A nanobody against an integron-associated effector binding protein

Let us begin with a tryptophan, set in a strand of the target where a nanobody's CDR2 came to rest. The target was an integron-associated effector binding domain-containing protein from Fulvivirgaceae, possibly just one domain of it. Nobody measured binding here: every structure and effect came from prediction.

The target: MEKITVQTPIQLVAKQVKTFPAGIGETFDHLANVLPHSMSRAYYGISWMEGEDIIYYAAAQQQHSEEIDQFALEPWTIESGDYLSITVLNWRSKTDSIKDVFHDLMQDKRIDDTKPCVEWYVSDYKMLCMIKLRDQ

The starting nanobody, numbered sequentially: QVQLQESGGGLVQAGGSLRLSCAASGSISNIIAVGWYRQAPGKQRELLASILSNGPPLYADSVKDRFTISRDNAKNTVYLQINSLKPEDTAVYYCNSPVRRGSLSSEEYWGQGTQVTVSS

Backbone model:
Amino acid sequence: MEKITVQTPIQLVAKQVKTFPAGIGETFDHLANVLPHSMSRAYYGISWMEGEDIIYYAAAQQQHSEEIDQFALEPWTIESGDYLSITVLNWRSKTDSIKDVFHDLMQDKRIDDTKPCVEWYVSDYKMLCMIKLRDQ
Amino acid sequence: QVQLQESGGGLVQAGGSLRLSCAASGSISNIIAVGWYRQAPGKQRELLASILSNGPPLYADSVKDRFTISRDNAKNTVYLQINSLKPEDTAVYYCNSPVRRGSLSSEEYWGQGTQVTVSS
């Protein structure tokens, strides 16, 4: 577990994976296919609980404000501040274990449990599972 | 293919500063981010800072008050300003970049490293 700081907010464009847990890869592929300059964007997963349901959004960095309406996407902001993170190596072969990684993060008393789970897909090999820390 | 070349390391007294450079060349249009790492003898390589191609920097908590990452797009170069140096900052400093190869597919490239030595 490592603390990291996001210096300023990260603006995203997002699409809900309504078939969650199915359809995650297809939704990221959709984003990469429709967004211009998709090869220079970072990609994220954003999720939280509503009742017993998991809400999941596939997201990419926003480059222009028009993209929300132009591509029928939703805005999302990764807040600035301190995050508790776990790095997952070789994540493509371990996708079922990601929920267990978030279970471990959620046991830490420093997390703000009102904030979403953030997945940062750094590369084919590495991704970060992150939850924002309380401001104290 | 992407090549990363670090420079700016050297010997410096405690309390001093250095500016490290990571120059990128080759097929650089698909670079997602540039990160700085260091590895001290007998220790694991650790992330210090990363800067997105079109987004903000991210810092490890241990260095966020002393280190600053910045980007000069005209020179395809990312800098790490390292201030208030301590003997425990002695390490080889590496830059790293994930480069997009397809939809959600990317590969990481590493430079050869630059030595920073902080004398007491």

That tryptophan was W120, and the binder's L58 lay against it. Nearby, CDR2 paired backbone to backbone with the target's T5 and Q7, while CDR3 reached the target's F28, Y43 and V122 to D124. Each design changed one binder residue and was compared with the best so far, the parent sequence.

We start in CDR2 with Y59V, and computed binding went down. The tyrosine's backbone had bonded to the target's T5. Valine can make that bond too, yet the complex could not be placed reliably, and the contacts did not say why.

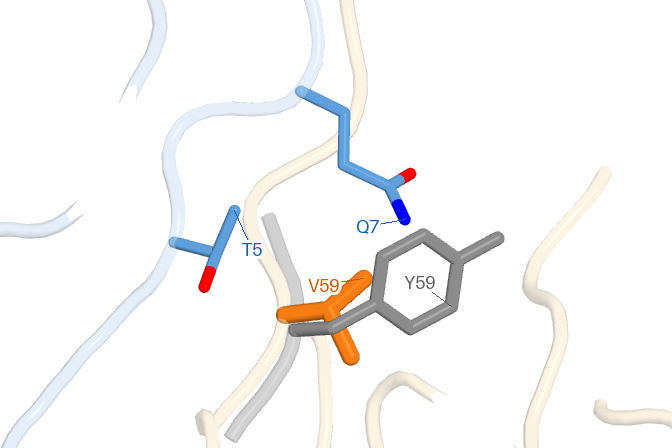
Y59V by the target's T5 and Q7, with the old side chain gray, the new one orange and target residues blue. Here and below, any dashes link polar atoms that lie close in one sampled model; a bond that most other predictions lack is treated as absent in the text.

G55E, also in CDR2, lowered computed binding. The glycine had only grazed the target's Q61, and the variant found no dependable docking. Perhaps the loop needed glycine's flexibility, or had no room for a charged side chain.

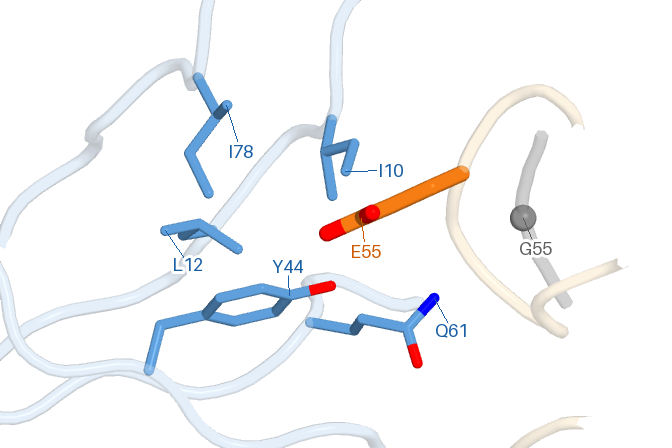
G55E overlaid on the earlier pose, near the target's I10, Y44 and Q61.

With R101Y in CDR3, computed binding fell. The arginine had made only glancing contact with the target's M39. A rigid ring may have fitted the loop poorly, but the modelled complex was too uncertain to tell.

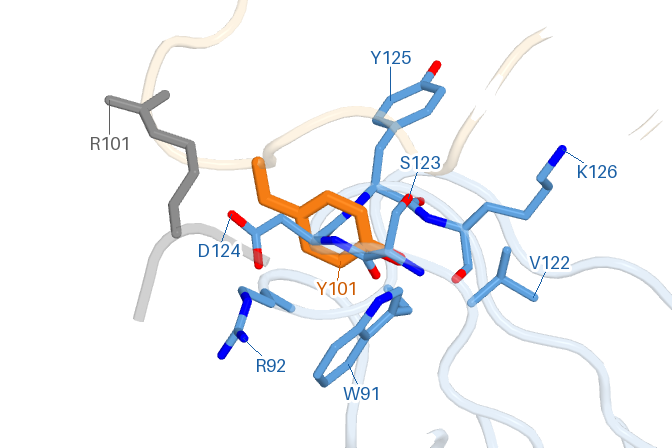
R101Y overlaid on the earlier pose, near the target's W91, R92 and D124.

Back in CDR2, P57T raised computed binding and became the parent sequence. Threonine kept the backbone bond to the target's Q7 but gave up proline's packing there. Its neighbors traded contacts: L52 gained the target's W120, S53 bonded to the backbone of S40, and L58 shifted from I4 to V6. Removing the rigid proline probably let the loop settle differently.

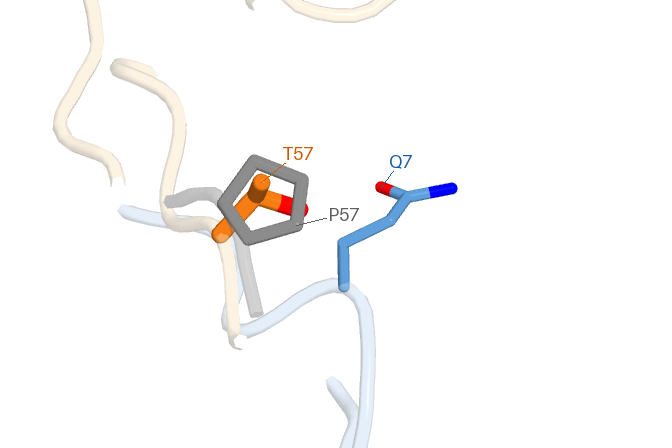
P57T beside the target's Q7.

Computed binding went down with N54D, in the same loop. Both amide and acid bonded to the target's Q61, but only asparagine also reached the backbone of Q62. Aspartate's side chain cannot donate a hydrogen bond, which may explain the loss.

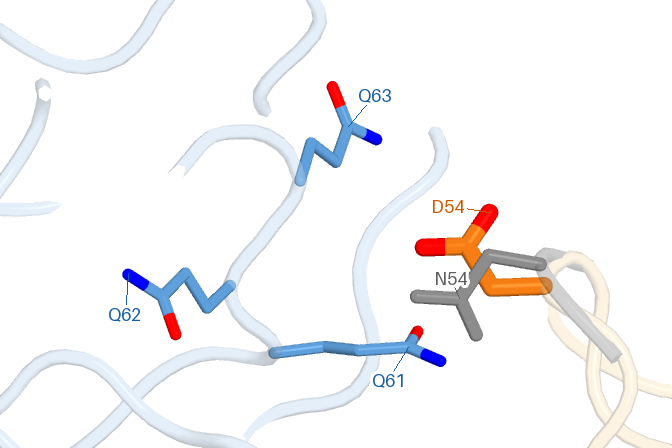
N54D with the target's Q61, Q62 and Q63.

Then came Y59V on the parent sequence carrying T57, and computed binding went up, so the change was kept. Valine preserved tyrosine's backbone bond to the target's T5 and its packing on Q7. Meanwhile the binder's T57 gained a side-chain bond to Q7, S103 met the target's F28, and K64 let go of T5. The same change had been unfavorable with proline at 57, so its value apparently depended on that neighbor.

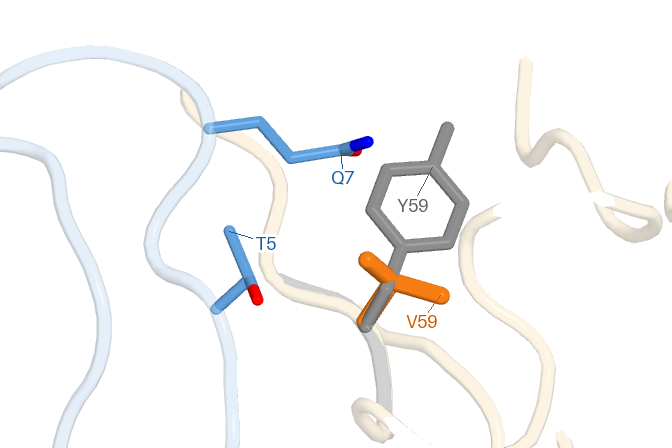
Y59V beside the target's T5 and Q7.

S106K, in CDR3, sent computed binding sharply down. The serine had hydrogen-bonded to the backbone of the target's V122, and its own backbone to D124. With lysine, no credible complex emerged. A positive charge near an aspartate might sound attractive, but so close an approach probably required a small residue.

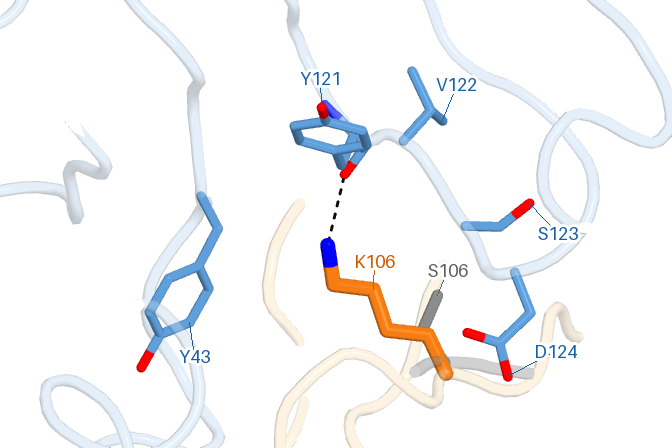
S106K among the target's Y43 and Y121 to D124.

A large drop in computed binding followed S103L, in the same loop. Serine had rested against the target's F28 while bonding to D29, and the leucine variant could not be docked with confidence. Leucine likely added too much bulk while removing the acid's polar partner.

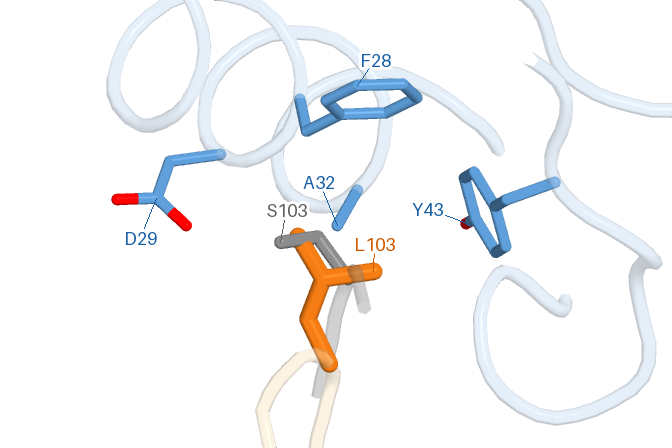
S103L near the target's F28, D29, A32 and Y43.

In CDR2, L52S brought computed binding down steeply. Leucine had nestled against the target's I10, Q61 and W120, whereas serine merely brushed Q61. A small polar group presumably left that largely hydrophobic patch uncovered.

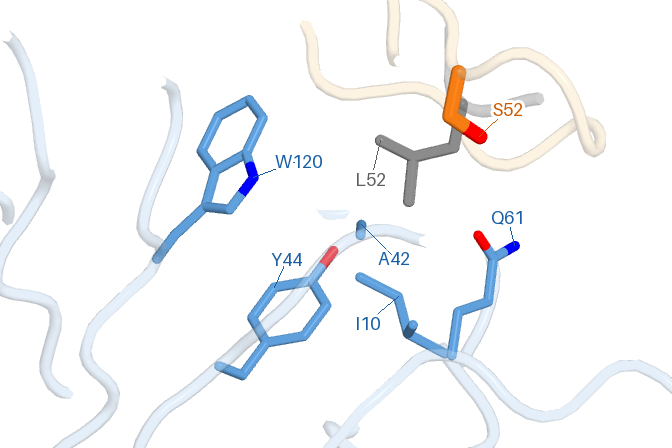
L52S facing the target's I10, Q61 and W120.

L52V also reduced computed binding, though less severely. Valine held on to the target's W120 but fell short of I10 and Q61. Together, the two designs suggested that both hydrophobicity and reach mattered here.

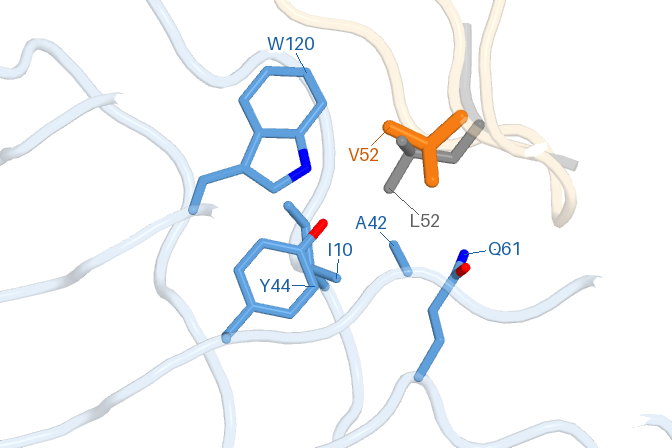
L52V facing the target's I10, Q61 and W120.

When P98Y was tried in CDR3, computed binding declined. Tyrosine kept proline's contact with the target's V122 and added S123. However, the binder's S106 lost a bond to D124, E108 lost its bond to S123, and I32 slid from A42 to S40. The ring seemed to win its extra contact at its neighbors' expense.

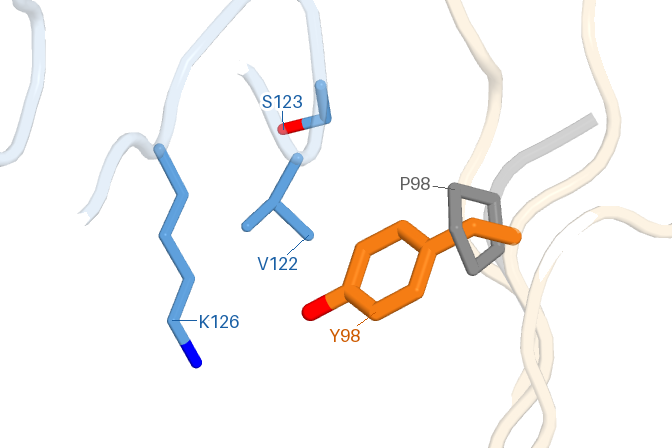
P98Y by the target's V122, S123 and K126.

R101T left computed binding essentially level, and the parent sequence stayed. By now the arginine formed a salt bridge with the target's D124, while threonine only skimmed D124 and M39. That bridge apparently contributed little, so the earlier trouble with tyrosine may have come from the ring itself.

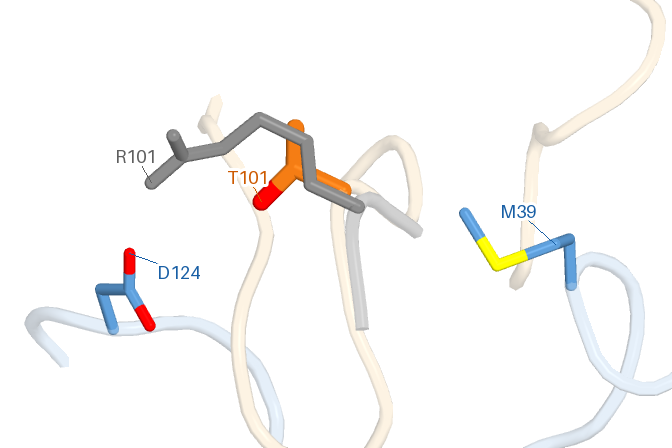
R101T near the target's M39 and D124.

Computed binding hardly moved with S53I in CDR2, which was not kept. Serine's hydrogen bond to the backbone of the target's S40 gave way to faint contact with S40 and Q61. This bond, too, looked dispensable.

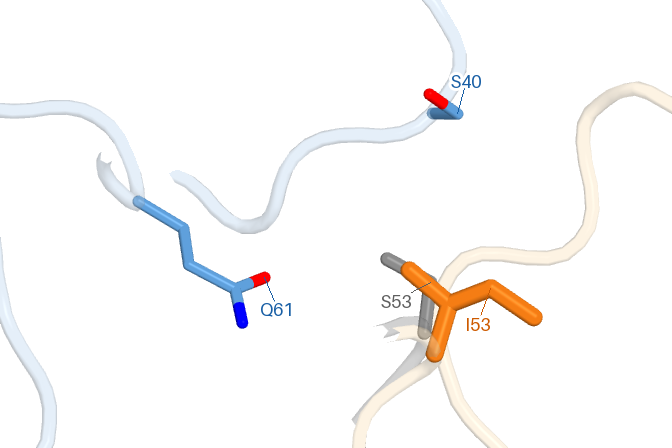
S53I by the target's S40 and Q61.

With T57L, computed binding went down. The backbone pairing with the target's Q7 survived, but packing replaced the hydroxyl's hydrogen bond. The binder's L52 also lost I10, and N54 lost the backbone of Q62. Simply avoiding proline was evidently not enough, and a small polar residue seemed to seat the loop best.

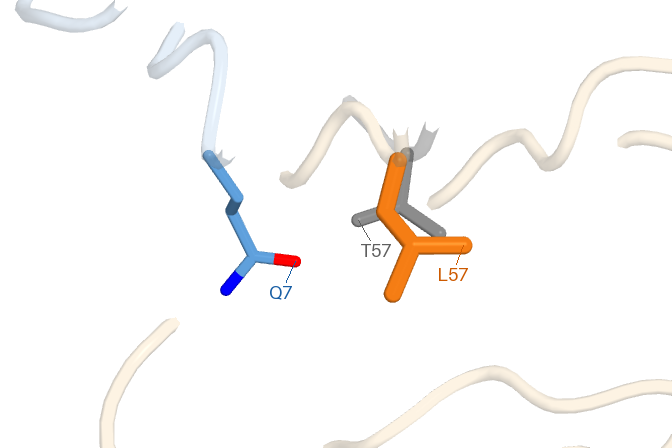
T57L beside the target's Q7.

Over in CDR1, I32F drove computed binding up strongly and gave a new parent sequence. Isoleucine had packed only against the target's A42, whereas phenylalanine spread across S40, R41 and A42. Its broad, flat ring probably covered this loop more completely, outweighing the packing that the binder's N54 lost on Q61.

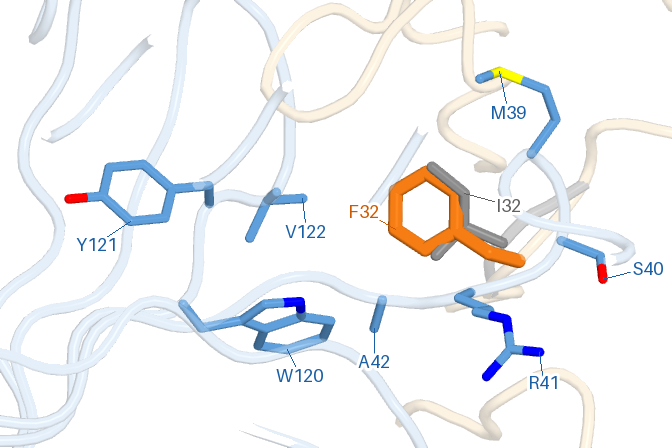
I32F with the target's M39 to A42 and W120 to V122.

F32L cut computed binding heavily. Leucine still touched the target's S40 and R41 but missed A42. Each aliphatic residue tried here thus covered only part of the surface, suggesting that the ring's size and shape mattered beyond hydrophobicity alone.

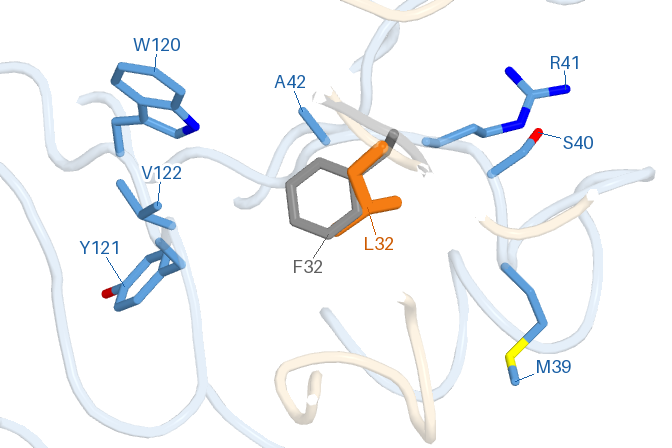
F32L with the target's M39 to A42 and W120 to V122.

The best design overall carried I32F, P57T and Y59V. Its computed binding was far above that of the start, and its interface was predicted with confidence.

Its sequence: QVQLQESGGGLVQAGGSLRLSCAASGSISNIFAVGWYRQAPGKQRELLASILSNGPTLVADSVKDRFTISRDNAKNTVYLQINSLKPEDTAVYYCNSPVRRGSLSSEEYWGQGTQVTVSS

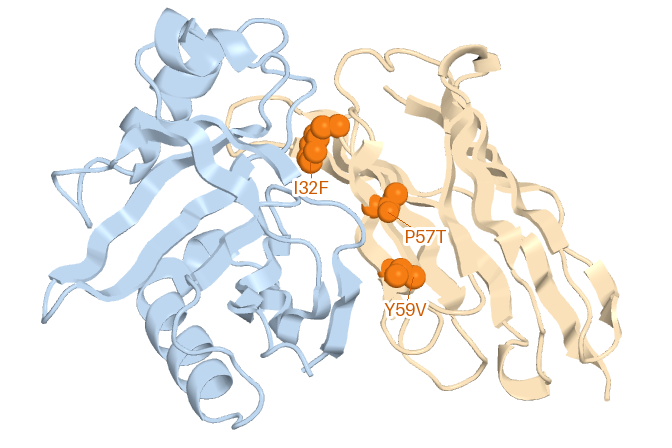
The final complex, with the target pale blue, the binder pale orange and the changed side chains as orange spheres.

So what did this target want? The predictions favored an aromatic ring at binder position 32, spanning the target's S40 to A42, and a hydrophobic side chain at 52 long enough to reach both I10 and W120. Along the target's T5 and Q7, they favored backbone pairing, with threonine at 57 and, once that was present, valine at 59. Nearby, they preferred asparagine at 54 and glycine at 55.

In CDR3, they favored small serines at 103, facing the target's F28 and D29, and at 106, against V122 and D124, along with proline at 98. Positions 53 and 101 each tolerated the loss of a polar contact. What the predictions advised against was shrinking 32 or 52, putting an acid at 54 or 55, leucine at 57 or tyrosine at 98 or 101, and replacing either of those CDR3 serines with something bulky.